# A minibinder interface on a putative bacterial aldolase

The site considered here, on a putative bacterial 4-hydroxy-4-methyl-2-oxoglutarate aldolase, poses a problem of mixed chemistry. Its helices present valine, isoleucine and methionine beside lysines and aspartates, and nearby loops add histidine and arginine. A binder has to cover nonpolar surface while leaving polar groups either water or a suitable partner.

The structures and binding effects described are all computed: presumably sensible estimates, but not measurements.

Target sequence: MSFEKYRARLEKLSSTNIADALDTYGLKGATYGIRPIWEGAGKIVGEAVTVKITAAGLTKGKNHLGVKAIDLAKPGDVIIIDNGGRLDTSCWGGILANGAKMKGINGVVIDGACRDVDDYVDIKFPVYSRGAVVATARGRIMEEATNVMIQFAGVQVRPGDIVFGDRSGVVVIPREKLEEVVVKAEELYEKEEAMVAEIRAGKSMLEVDNKYSYEKMLNK

Starting binder, 86 residues: MEEEFKKMYKRFAEIKKNMENYSEEEKEKLKKESRKELKKFFKKLDFSGKDKYIHKGKGMYLLITVYMLFDDDELFEELEDYLENN

Each step alters the best design so far, called the current lead, and is compared with it.

## Binder helix 3 at target Met102 and Lys68

Step 1 changes lysine 58 to tyrosine, where the binder's lysine rests against target Met102. The change is worth noting because it does not move predicted binding, and the starting design remains the lead. Tyr58 keeps the Met102 contact. Elsewhere, binder Lys56 reaches target Asn98 and binder Tyr61 reaches Met102, while binder Glu84 loses both its salt bridge to target Arg115 and its closeness to the like-charged Asp116. These shifts may roughly cancel.

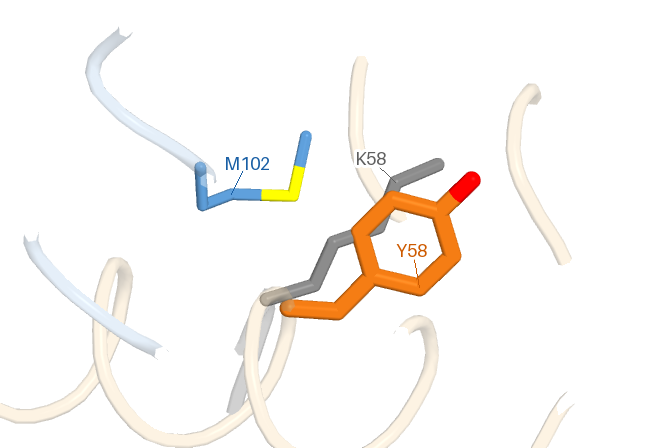
Lysine 58 to tyrosine beside target Met102, with the old side chain gray, the new one orange and target residues blue, as in all close-ups. Only one of the repeated predictions is pictured each time, with dashes for its possible hydrogen bonds; the description keeps to bonds found in a majority of the models.

Step 2 changes methionine 68 to histidine, removing a side chain that lies against target Lys68 and Asp71. The variant shows greatly reduced predicted binding and is dropped. It cannot be placed reliably on the target, so its contacts are unknown. A rigid, polar ring may be a poor substitute for a flexible chain that can follow the hydrocarbon part of a lysine.

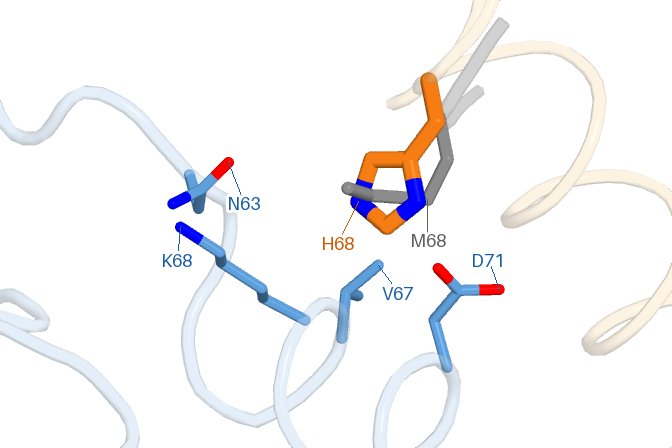
Methionine 68 to histidine, with target Asn63, Val67, Lys68 and Asp71.

Step 3 changes the same methionine 68, next to target Lys68 and Asp71, to aspartate. Carrying this change, the modelled complex appears far less stable than the current lead, so methionine stays. No dependable arrangement emerges. Aspartate could in principle pair with the lysine, but it probably sacrifices nonpolar contact and brings negative charge close to Asp71.

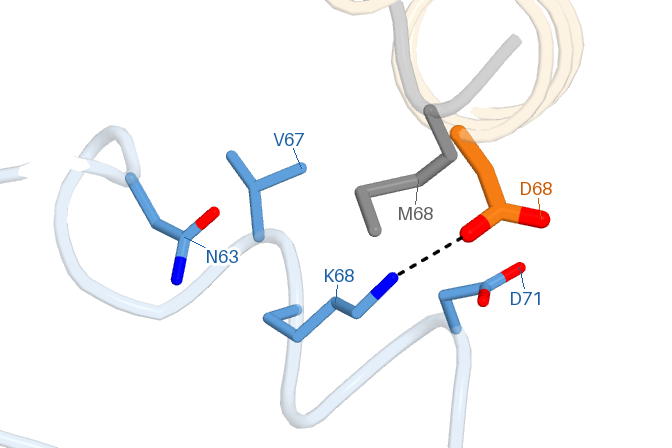
Methionine 68 to aspartate, with target Asn63, Val67, Lys68 and Asp71.

## Binder helix 4 and the contact with target Lys103

Step 4 changes glutamate 84 to tryptophan. The glutamate touches target Ile95 and forms a salt bridge with Arg115, although it also sits near Asp116. Tryptophan here is expected to lower affinity and is not kept. The binder's placement becomes uncertain. Any relief of charge repulsion may be outweighed by the lost ion pair or the bulk of the ring.

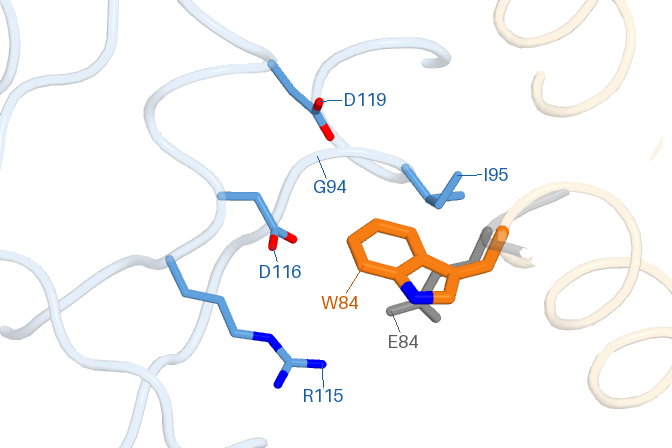
Glutamate 84 to tryptophan, with target Ile95, Arg115 and Asp116.

Step 5 changes tyrosine 61, which leans on target Lys103, to aspartate. Built from the current lead, this variant is predicted to be neither the stronger nor the weaker binder, and the lead stands. Asp61 makes no consistent contact with the target, which suggests that the tyrosine ring contributes little.

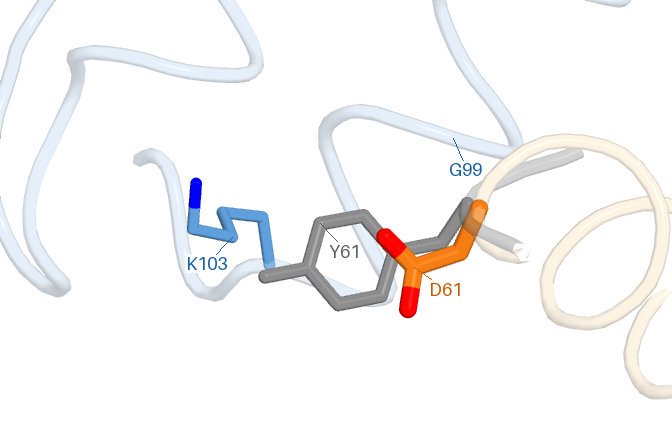
Tyrosine 61 to aspartate, with target Gly99 and Lys103.

Step 6 changes leucine 83, in contact with target Ile95, to phenylalanine. The change hurts predicted binding and is set aside. The resulting geometry is too uncertain to read. Since both side chains are nonpolar, the larger, flatter shape of phenylalanine is a plausible cause.

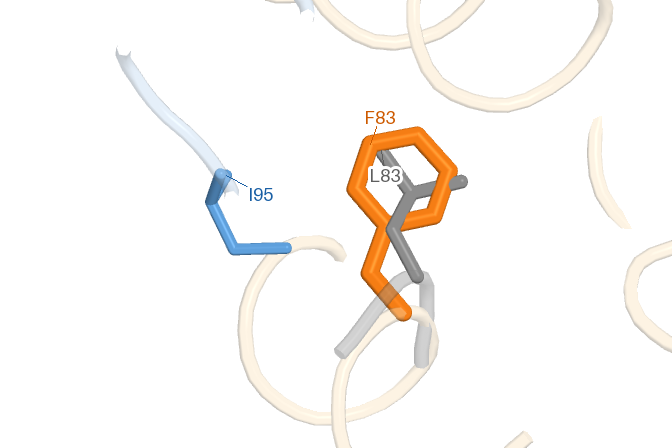
Leucine 83 to phenylalanine, with target Ile95.

Step 7 changes glutamate 77, which lies against target His64, to asparagine. This is informative because computed binding stays about the same, and the lead keeps its glutamate. Asn77 only grazes target His64 and Arg138, so neither the charge nor close contact at this position seems essential.

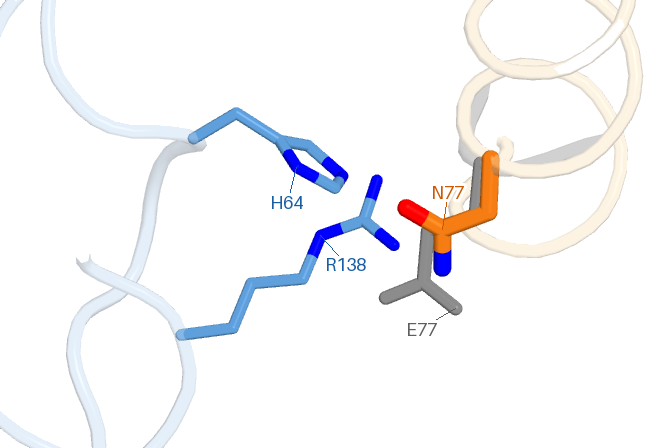
Glutamate 77 to asparagine, with target His64 and Arg138.

Step 8 returns to the binder's contact with target Lys103, changing tyrosine 61 to glutamate. The variant shows essentially unchanged predicted binding and is not adopted. Glu61 touches Lys103 without forming a salt bridge, and binder Asp73 loses its hydrogen bond to target His64. As with aspartate, an opposite charge near this lysine appears to bring no net benefit.

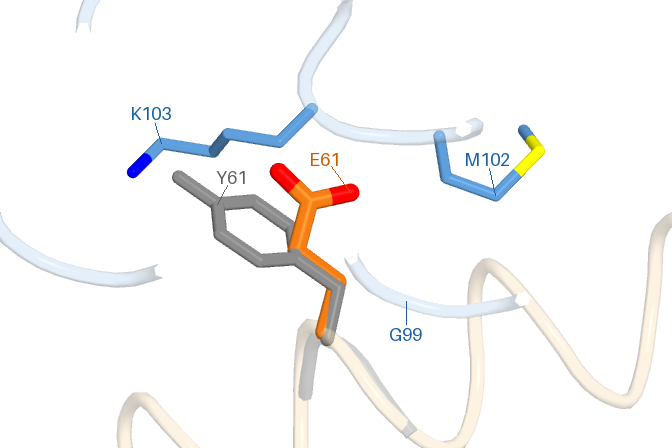
Tyrosine 61 to glutamate, with target Gly99, Met102 and Lys103.

## The surface around target Ile95 and Val67

Step 9 changes methionine 60 to glutamate and aspartate 81 to glutamine. The methionine covers target Ile95 and Gly99, and the aspartate pairs with target Arg138. With both changes, the modelled complex appears much less stable than the current lead, and neither is kept. No trustworthy binding position is found. Burying a charge against nonpolar surface could be costly, as could losing the salt bridge, but the effects cannot be separated.

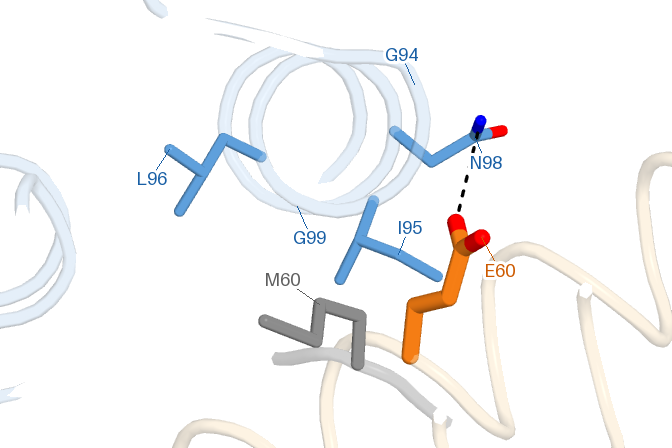
Methionine 60 to glutamate, with target Ile95, Leu96, Asn98 and Gly99.

Step 10 changes methionine 68 to tyrosine, again at the contact with target Lys68 and Asp71. This is expected to lower affinity, though less severely than histidine or aspartate, and methionine is retained. The new contacts cannot be assigned. Tyrosine may preserve some nonpolar contact while lacking methionine's slim, adaptable shape.

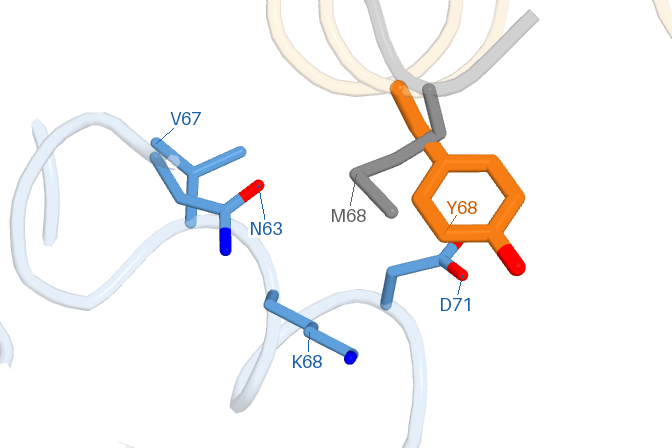
Methionine 68 to tyrosine, with target Asn63, Val67, Lys68 and Asp71.

Step 11 changes phenylalanine 76, whose ring sits against target His64 and Val67, to tyrosine. Compared with the lead from which it is built, the variant is the stronger predicted binder, and it becomes the current lead. Tyr76 touches the same residues, so the contacts do not explain the gain. Its hydroxyl may suit the partly polar surroundings of the histidine, although no new hydrogen bond to the target appears.

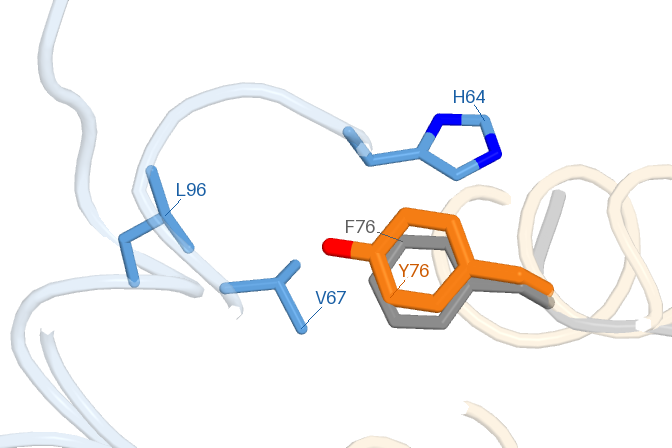
Phenylalanine 76 to tyrosine, with target His64, Val67 and Leu96.

Step 12 changes isoleucine 64 to leucine and leucine 83 to tyrosine. Binder Ile64 meets target Val67 and Ile70, while binder Leu83 meets target Ile95. The pair badly hurts predicted binding and is discarded. The complex has no well-defined arrangement. An aromatic ring at position 83 is also unfavorable in step 6, but altered branching at position 64 may share the responsibility.

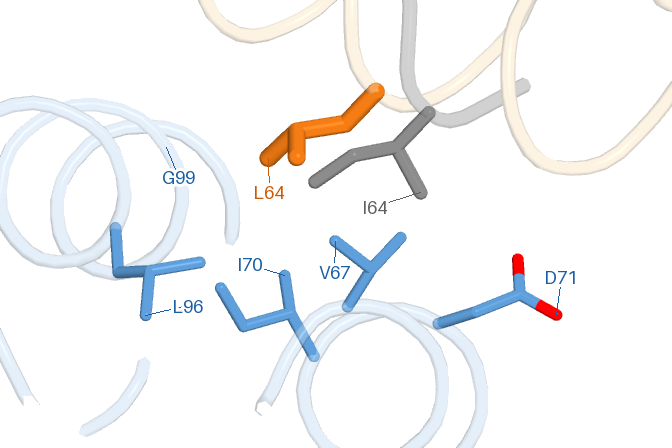
Isoleucine 64 to leucine, with target Val67, Ile70, Asp71 and Leu96.

## Contacts with target Met102, His64 and Asp122

Step 13 changes lysine 58 to tyrosine and aspartate 73 to asparagine. The lysine touches target Met102, and the aspartate hydrogen-bonds to target His64. The combination merits attention because it improves predicted binding, and both changes are carried forward. Tyr58 and Asn73 keep those same contacts, leaving the gain unexplained. Tyr58 alone is neutral in step 1, which hints at a role for Asn73 or for the combination, but the lead has since changed and Asn73 is never tested alone.

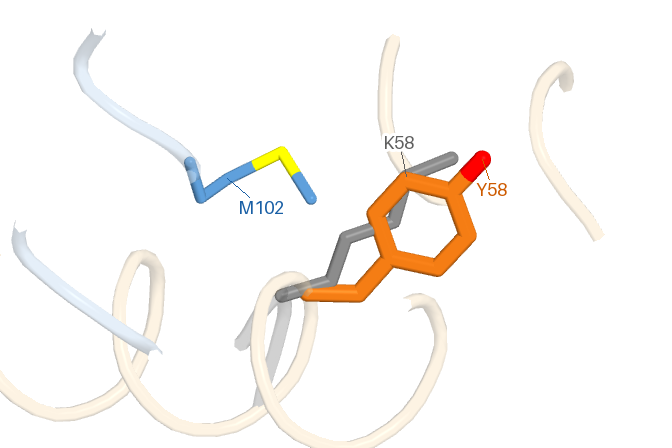
Lysine 58 to tyrosine, with target Met102.

Step 14 changes tyrosine 53 to asparagine. The tyrosine lies against target Asp122 and Ile123 and hydrogen-bonds to the aspartate. The variant shows improved predicted binding and takes over as the current lead. Asn53 still touches Ile123 and now contacts target Asn98, forming a hydrogen bond with it. The compact amide, which can both donate and accept hydrogen bonds, may fit this polar spot more readily than a long phenol.

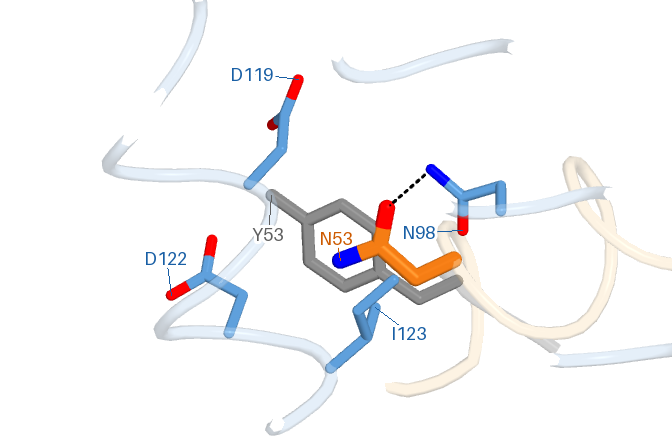
Tyrosine 53 to asparagine, with target Asn98, Asp119, Asp122 and Ile123.

Step 15 changes tyrosine 76 to arginine, replacing the ring that covers target His64 and Val67. Carrying arginine, the modelled complex appears far less stable than the current lead, so tyrosine stays. Where the variant sits is unclear. Both phenylalanine and tyrosine are accommodated here, which suggests that a flexible, charged chain cannot replace their aromatic packing.

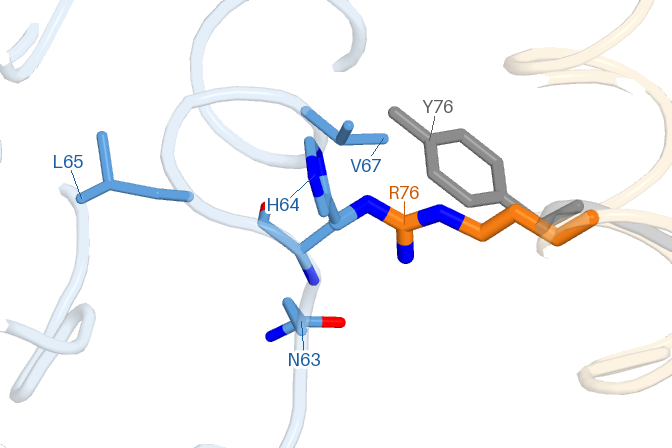
Tyrosine 76 to arginine, with target Asn63, His64, Leu65 and Val67.

Step 16 changes tyrosine 61, which in the current lead touches target Met102 and Lys103, to leucine. Leucine in the binder is expected to raise affinity and is kept. Leu61 retains both contacts, while binder Lys16 gains a salt bridge to target Asp71 and binder Ile64 also reaches that aspartate. A smaller nonpolar side chain may let the binder settle more closely. The acidic replacements, tested on an earlier lead, also remove the ring but offer less nonpolar surface, which could explain their neutral outcomes.

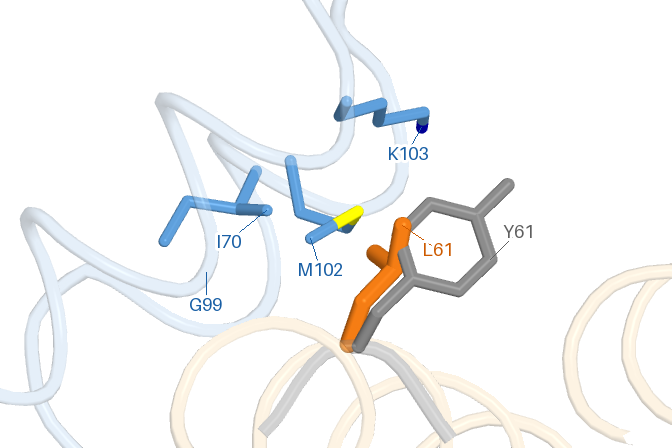
Tyrosine 61 to leucine, with target Ile70, Gly99, Met102 and Lys103.

## The whole interface

The design from step 16 is the best overall and is predicted to bind far better than the start. It carries Asn53, Tyr58, Leu61, Asn73 and Tyr76.

Final sequence: MEEEFKKMYKRFAEIKKNMENYSEEEKEKLKKESRKELKKFFKKLDFSGKDKNIHKGYGMLLLITVYMLFDDNELYEELEDYLENN

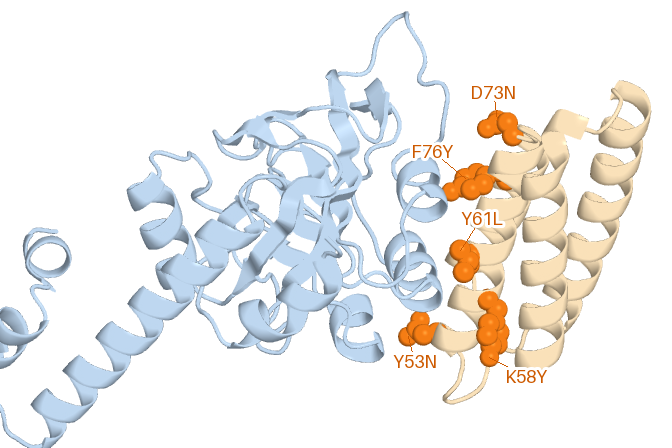
The final complex, with the target pale blue, the binder pale orange and the side chains that differ from the start as orange spheres.

The predictions favor a closely fitted nonpolar center on binder helices 3 and 4. Met60 and Leu83 cover target Ile95, Ile64 meets target Val67 and Ile70, and Met68 lies along target Val67, Lys68 and Asp71. Flexible methionine outperforms every replacement tried at position 68, and leucine is preferred to phenylalanine at 83. The case for Met60 and Ile64 rests on paired changes and is less certain. Binder position 76 favors an aromatic ring, with tyrosine the best tried, and position 61 does best with leucine.

Around this center, the favored design uses neutral hydrogen-bonding groups. In the final complex, binder Asn53 bonds to target Asn98 and Asp122, Asn73 to target His64, and the unvaried Tyr67 to the backbone of target Lys62. Binder positions 58 and 77 tolerate the alternatives tried, and the starting salt bridges to target Arg115 and Arg138 are absent from the final interface. The predictions argue against charged side chains in the nonpolar center and against bulky rings at binder positions 68, 83 and 84.